Mutations in a nanobody modelled against ribosomal protein bL21

The target was bL21, a protein of the large ribosomal subunit, from the Patescibacteria group. Its site lay mostly on beta strands, which offered backbone hydrogen-bonding groups and a mixture of polar and hydrophobic side chains. The binder was a nanobody of 122 residues. All structures and outcomes described here were computed, and none was tested by experiment.

Target sequence: MANTQAVIELSGHQHLVSKDDTFSVDQHLDLEVGKTFTTDQVLLVIEDDKATVGTPLVKGASVTLKVEELGKGKKIDISRFKAKSRYRRRKGHRQPQTKLTVTKISLK

Starting nanobody sequence: EVQLQASGGGLVQAGGSLRLSCAASGSISEIISMAWYRQSPGKERELVAKSVYRRDFPADSVKGRFTISNDAAKNTVDLQMNSLKPEDTAVYYCNALVRNRDRSSNGVDDVWGQGTQVTVSS

Co-folded model of the target and the binder:
Amino acid sequence: MANTQAVIELSGHQHLVSKDDTFSVDQHLDLEVGKTFTTDQVLLVIEDDKATVGTPLVKGASVTLKVEELGKGKKIDISRFKAKSRYRRRKGHRQPQTKLTVTKISLK
Amino acid sequence: EVQLQASGGGLVQAGGSLRLSCAASGSISEIISMAWYRQSPGKERELVAKSVYRRDFPADSVKGRFTISNDAAKNTVDLQMNSLKPEDTAVYYCNALVRNRDRSSNGVDDVWGQGTQVTVSS
Repeated sequence: MANTQAVIELSGHQHLVSKDDTFSVDQHLDLEVGKTFTTDQVLLVIEDDKATVGTPLVKGASVTLKVEELGKGKKIDISRFKAKSRYRRRKGHRQPQTKLTVTKISLK
Repeated sequence: EVQLQASGGGLVQAGGSLRLSCAASGSISEIISMAWYRQSPGKERELVAKSVYRRDFPADSVKGRFTISNDAAKNTVDLQMNSLKPEDTAVYYCNALVRNRDRSSNGVDDVWGQGTQVTVSS
């Protein structure tokens, strides 16, 4: 009905999310593509002109996420890292990333 | 990067008042919330009051005694503490949730200031 947003903590990072948002986290999750999971690490819920604040977590709140993709994430570009006797190749690092879609924001 | 500076703590007698101030500085794009938390020895850090897009949300334990106020031009949030009790003795911490679109489109930074001691004597 109304636009509901939540600030969640996932894998050490915070995200402002709404239902149907798709975003990536810099971490692999032990889940299969297509699976959903629910997190209770909700710091804040914002509903139009109202807010439910956590102390630090919002009790009874949860966010359900669907795993869309598992795999190589964005390359970290370290091209300033010329071949100055370092063992690294000139290409960037790849970090594991998981692409997630917010399917539900629940507030009891 | 966003930094928070808290000030205004000190020693006060029961029944007295104090005003804490927290200023956010740095590369601030959008503040979602600013809040005051406190931590007493041996206890978990707890919310005292939060301002979400400048709407006030005091904790039940301090309703009627503490008031949070905002100055958007200075990116500050103040906590006016009245009718202080010895159980309000704690280290008070300022916190902000700030959008960080440089990290990701949904990115939020959870920023904490240094604590300021409030001591309420009997």

Residues were numbered sequentially along each chain, without an antibody numbering scheme. In the starting model, the binder's CDR3 loop ran along target residues Gln14 to Leu16 and also reached Val7, Asp21 and Phe23. CDR2 covered a second patch, which included the target's Leu44, Ile46, Ala51 and Val53. Each mutant was made from the best design so far and compared with it.

The first mutant changed Leu97 to Phe in CDR3, and the predicted verdict was a loss. Leucine had rested on the target's Val7, whereas the ring also reached Leu43 and Leu44. However, the binder's Leu47, Val52 and Arg99 lost their respective contacts with target Thr55, Leu44 and Leu16. The bulky ring may have gained its own packing at the expense of the surrounding fit.

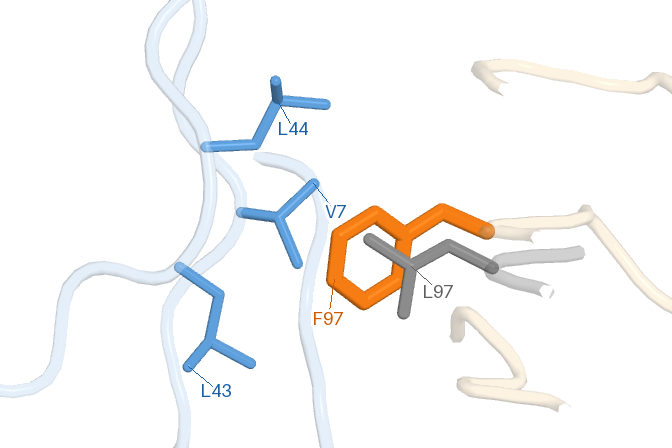
Leu97 to Phe near target Val7, Leu43 and Leu44, with the old side chain gray, the new one orange and target residues blue. These views use one predicted model apiece and draw its polar contacts as dashes; some don't hold up in repeat predictions, and the text doesn't count them.

Gly107 to Ala, also in CDR3, was expected to improve binding and was carried forward. Both residues only grazed the target's Gln14, and the binder's Arg103 lost a hydrogen bond to that residue's backbone, so the contacts did not explain the gain. Alanine allows fewer backbone conformations than glycine and may have steadied the loop.

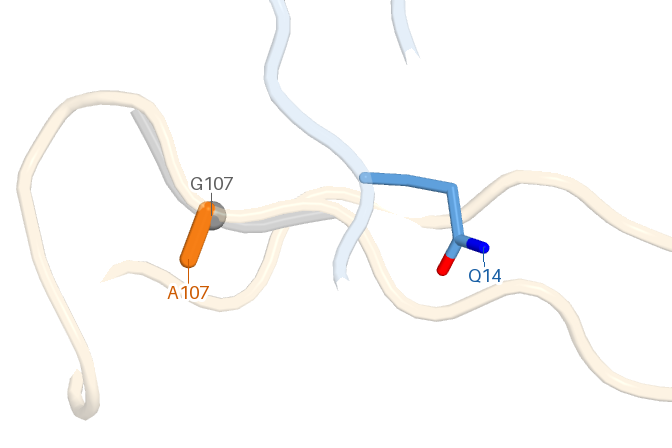
Gly107 to Ala beside target Gln14.

Changing Val52 to Leu in CDR2 gave a weaker predicted binder. Valine had nestled against the target's Leu44, Ile46 and Ala51, but leucine kept only the first two. The binder's Leu97 also left target Val7, and its Asp110 exchanged packing on Gln14 for a hydrogen bond. The longer side chain appeared to fit this hydrophobic patch less well.

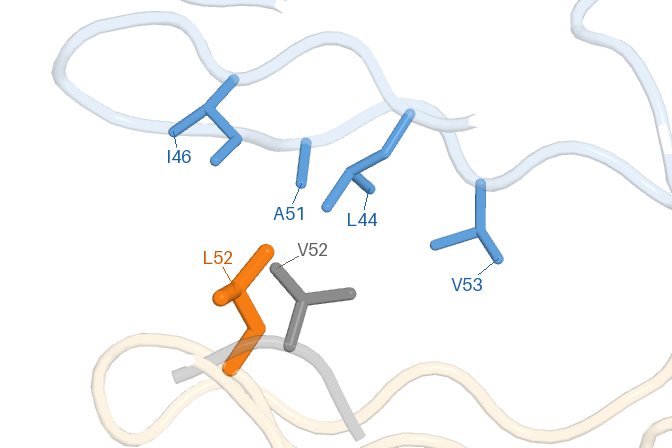
Val52 to Leu among target Leu44, Ile46, Ala51 and Val53.

For Phe57 to Tyr in CDR2, the computed result was a gain, and this mutant became the best design so far. The ring still lay on the target's Ala51 and Val53, and the residue now formed a hydrogen bond to the backbone of Ala51. The added hydroxyl probably supplied a polar anchor at no cost to the packing.

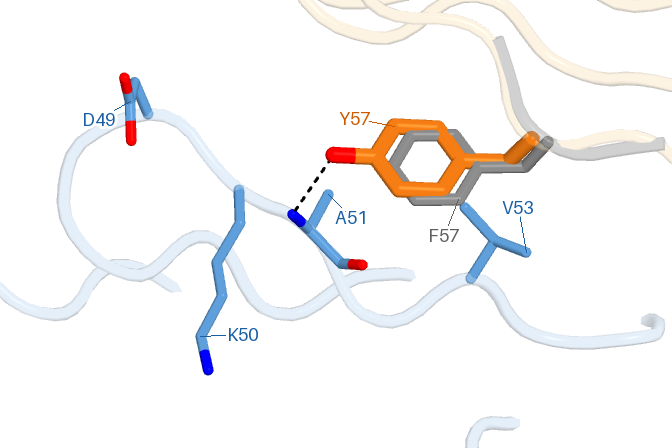
Phe57 to Tyr near target Asp49, Lys50, Ala51 and Val53.

Tyr57 to Val was predicted to weaken binding. Valine touched the target's Val53 but lost both the packing and the hydrogen bond at Ala51. It was presumably too short to span the two residues, and it had no hydroxyl to offer.

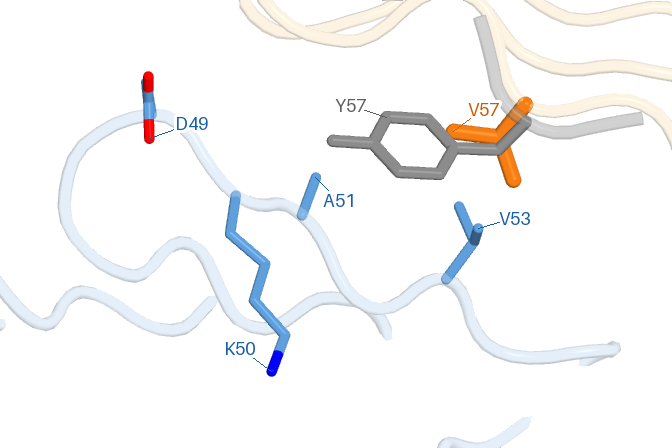
Tyr57 to Val near target Asp49, Lys50, Ala51 and Val53.

Introducing Leu97 to Phe again, now alongside Ala107 and Tyr57, left predicted binding about equal, and leucine was retained. The ring added the target's Leu43 to the existing Val7 contact, while the binder's Arg99 again parted from target Leu16. These changes may have cancelled out. The same mutation thus fared differently in two backgrounds, though it helped in neither.

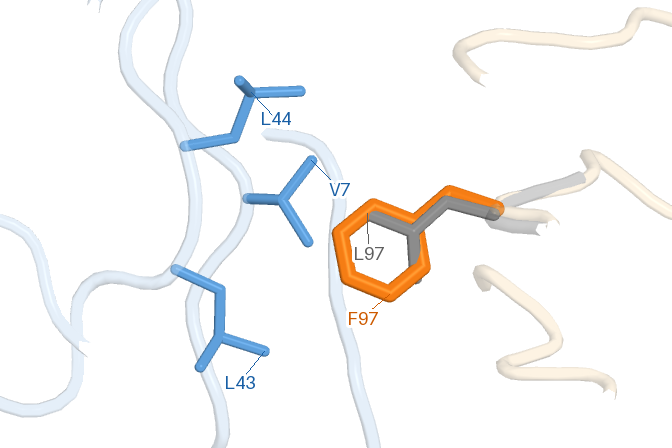
Leu97 to Phe near target Val7, Leu43 and Leu44.

Arg99 to Gly in CDR3 was judged a loss in the model. Arginine had lain against the target's Leu16, whereas glycine made no lasting contact. The binder's Ser104 and Ser105 gained hydrogen bonds to target Ser24 and His15, respectively, but these did not compensate. Removing the long side chain probably both uncovered Leu16 and loosened the loop.

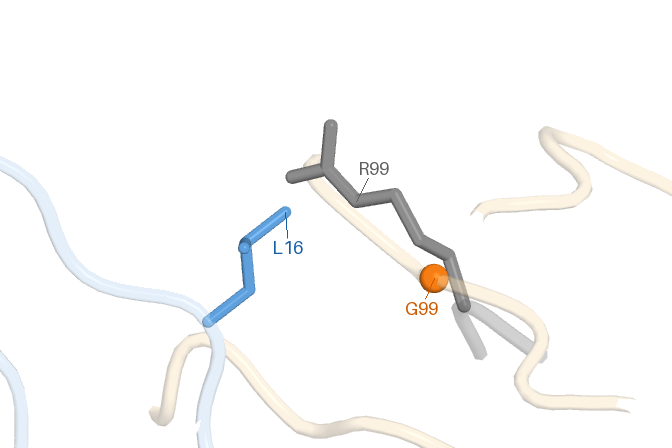
Arg99 to Gly beside target Leu16.

Asp102 to Arg in CDR3 was expected to leave binding essentially as it was, and was not kept. Neither residue made a persistent contact with the target, which probably explained why even a reversal of charge mattered so little.

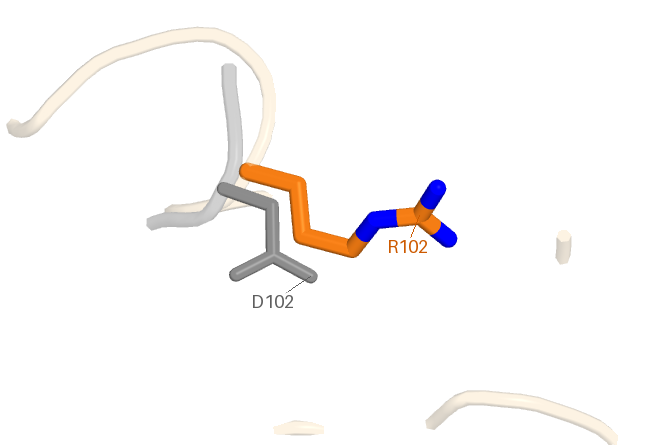
Asp102 to Arg, with no target residue close enough to be drawn.

Replacing Asn106 with Gly in CDR3 produced a far weaker predicted binder. Asparagine had paired its backbone with that of the target's Leu16, while its side chain hydrogen-bonded to the Leu16 backbone and to Asp21 and leaned on Phe23. Glycine preserved only the backbone pairing, which suggested that the side chain provided much of this position's value.

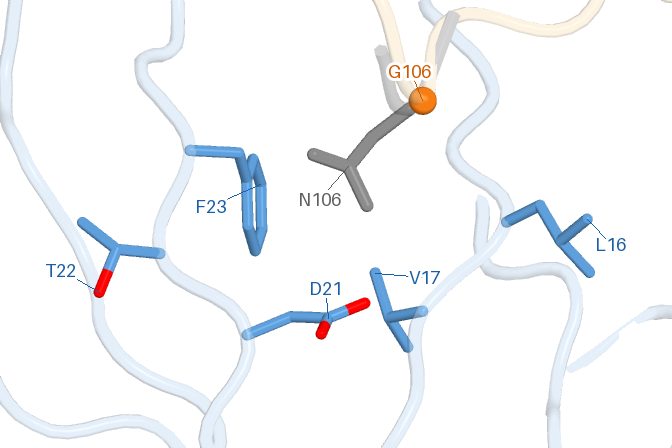
Asn106 to Gly near target Leu16, Val17, Asp21, Thr22 and Phe23.

With Val108 to Pro in CDR3, the predicted outcome was a large loss. Valine had formed a backbone hydrogen bond with the target's Gln14 and packed along Gln14, His15 and Leu16. The mutant could not be placed reliably on the target, so its contacts were unknown. Proline lacks an amide hydrogen and constrains the backbone, and either property could have disrupted the strand-like pairing.

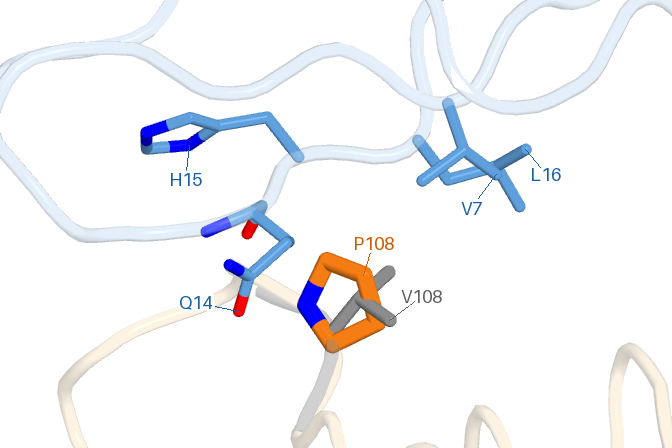
Val108 to Pro, laid onto the earlier design's pose, near target Val7, Gln14, His15 and Leu16.

Asn106 to Ile was expected to weaken binding greatly. Isoleucine kept the backbone pairing with the target's Leu16 and the contact with Phe23, but could form neither side-chain hydrogen bond. The binder's Arg99 also lost its hold on Leu16. Hydrophobic bulk seemed to be no substitute for the amide.

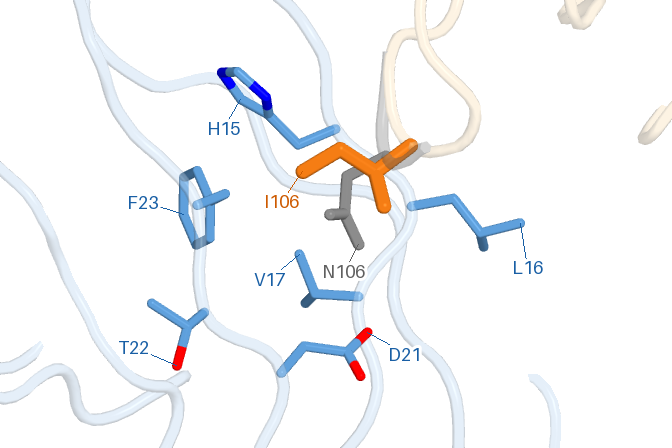
Asn106 to Ile near target His15, Leu16, Val17, Asp21, Thr22 and Phe23.

Exchanging Tyr57 for Glu made the nanobody a poorer binder in the prediction. Glutamate gave up the contacts with the target's Ala51 and Val53 and settled on nothing else. New packing by the binder's Leu97 on target Leu44, and by its Val108 on target Val7, did not make up the difference. A carboxylate was probably ill suited to covering this nonpolar surface.

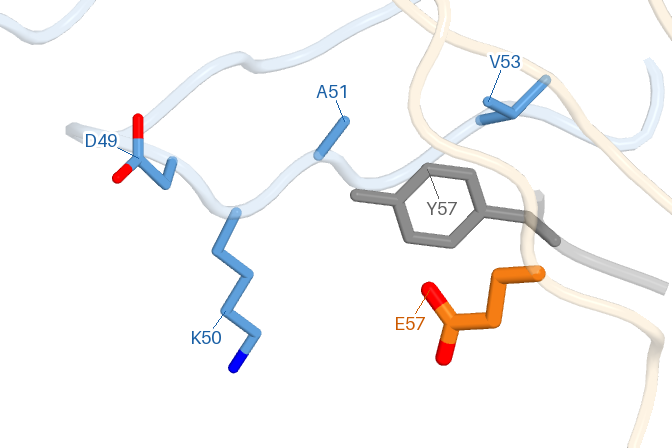
Tyr57 to Glu near target Asp49, Lys50, Ala51 and Val53.

For Asp110 to Ser in CDR3, the computed verdict was neutral, and aspartate stayed. Aspartate had rested against the target's Gln14, which the smaller serine only brushed. Neither that contact nor the negative charge appeared to contribute much.

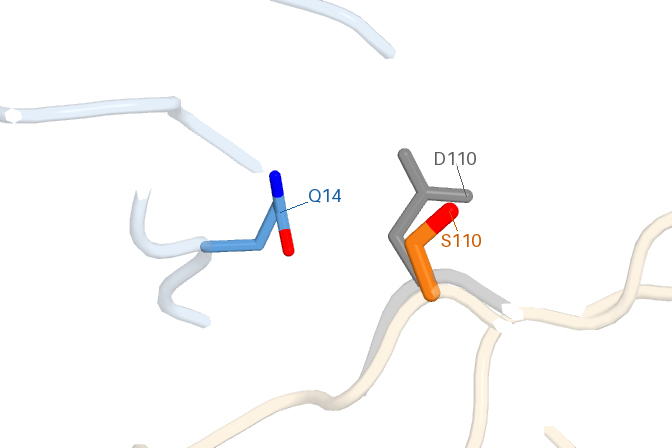
Asp110 to Ser beside target Gln14.

Val52 to Met was predicted to impair binding severely. Methionine touched the same target residues as valine, namely Leu44, Ile46 and Ala51, and the only contact lost was between the binder's Ile32, in CDR1, and target Leu16. These contacts hardly accounted for so large an effect. As with leucine, a longer side chain may have disturbed how the binder sat on the target.

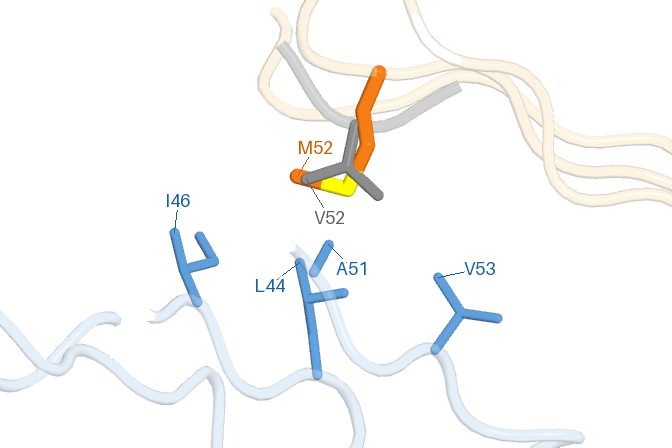
Val52 to Met among target Leu44, Ile46, Ala51 and Val53.

Substituting Ile for Val108 gave a binder of similar predicted strength, and valine was retained. Isoleucine preserved the backbone bond to the target's Gln14 and the packing from Gln14 to Leu16, and also reached Val7. The binder's Asp110 gained a hydrogen bond to Gln14. These additions brought no clear benefit, suggesting that either beta-branched residue met the needs of this position.

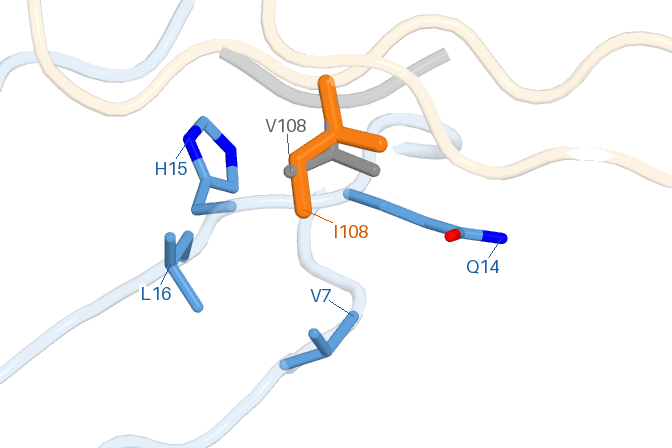
Val108 to Ile near target Val7, Gln14, His15 and Leu16.

The modelled result of Asn106 to Asp was a large loss. Aspartate kept the backbone pairing with the target's Leu16 and the contact with Phe23, and found a hydrogen bond to His15. It nevertheless lost both of asparagine's side-chain bonds, to the Leu16 backbone and Asp21. Although similar in shape, a carboxylate cannot donate hydrogen bonds, and it may also have been repelled by Asp21.

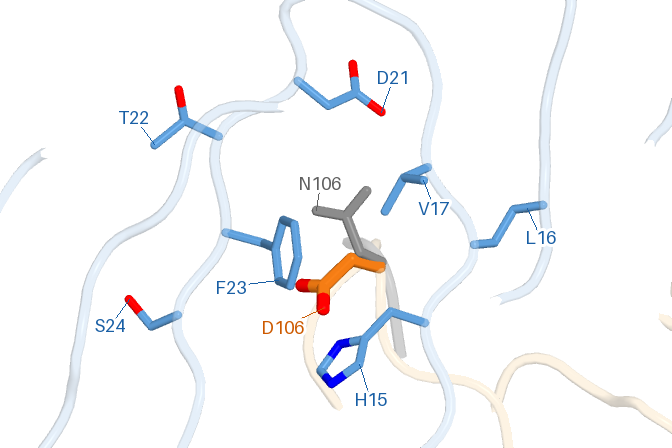
Asn106 to Asp near target His15, Leu16, Val17, Asp21, Thr22, Phe23 and Ser24.

Tyr57 to Leu was expected to reduce binding. Leucine still covered the target's Ala51 and Val53 but lacked the hydrogen bond to the Ala51 backbone. Together with the earlier comparison between phenylalanine and tyrosine, this pointed to the hydroxyl as a useful addition to the hydrophobic contact.

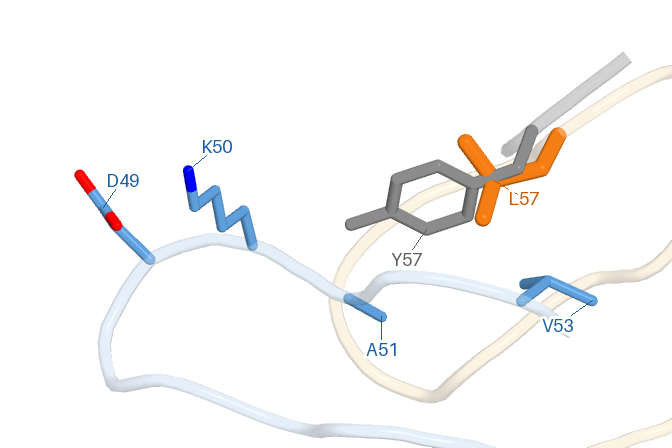
Tyr57 to Leu near target Asp49, Lys50, Ala51 and Val53.

Changing Leu97 to Met yielded a stronger predicted binder, which became the best design so far. Methionine kept the contact with the target's Val7 and extended to Leu43. Phenylalanine had also reached Leu43, but in both backgrounds it had cost the contact between binder Arg99 and target Leu16. The slimmer, flexible methionine preserved that contact, probably because it could fill the space without displacing its neighbours.

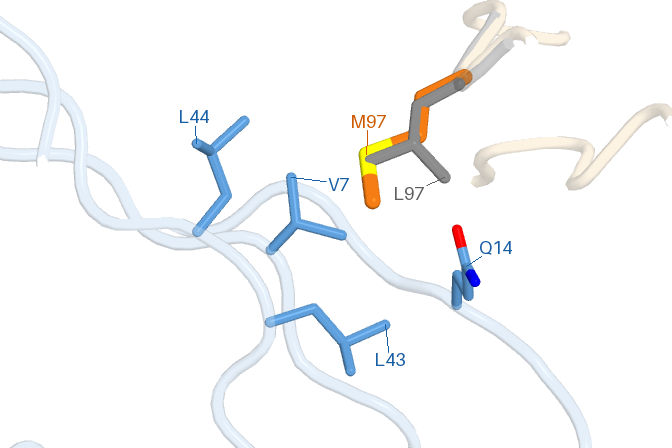
Leu97 to Met near target Val7, Gln14, Leu43 and Leu44.

The best design overall therefore carried three mutations: Phe57 to Tyr, Leu97 to Met and Gly107 to Ala. It was predicted to bind far better than the starting nanobody, and its interface was modelled with confidence.

Final nanobody sequence: EVQLQASGGGLVQAGGSLRLSCAASGSISEIISMAWYRQSPGKERELVAKSVYRRDYPADSVKGRFTISNDAAKNTVDLQMNSLKPEDTAVYYCNAMVRNRDRSSNAVDDVWGQGTQVTVSS

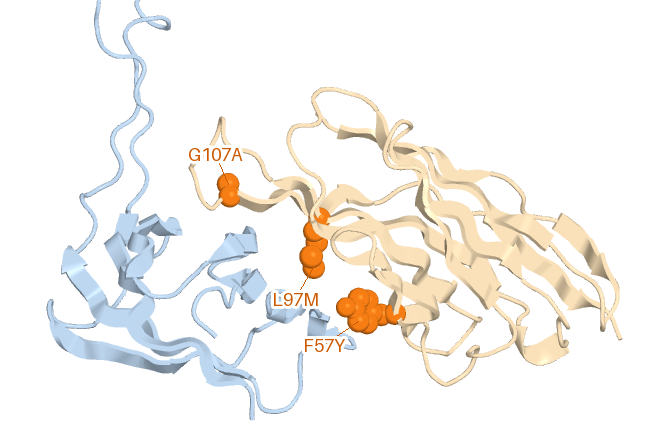
The final complex, with the target pale blue, the binder pale orange and the side chains that differ from the start as orange spheres.

Along the target strand from Gln14 to Leu16, the predictions favored a CDR3 that paired backbone to backbone through binder positions 106 and 108. Position 106 needed asparagine, whose amide could bond to both the target's Leu16 backbone and Asp21; glycine, isoleucine and aspartate were all very costly. Position 108 accepted valine or isoleucine, but not proline. Between them, alanine was preferred to glycine at 107. Flexible methionine at 97 suited the target's Val7 and Leu43 better than leucine or an aromatic ring, and arginine at 99, lying against Leu16, was better kept than cut back to glycine.

On the CDR2 side, the predictions favored compact valine at binder position 52, against the target's Leu44, Ile46 and Ala51, and disfavored longer side chains there. Position 57 was best served by tyrosine, which both covered the target's Ala51 and Val53 and bonded to the Ala51 backbone; aliphatic and acidic replacements did worse. Binder positions 102 and 110 tolerated the single change tried at each. Overall, the models favored well-fitted hydrophobic side chains and hydrogen bonds to the target's backbone, whereas extra bulk or extra contacts alone did not ensure a better design.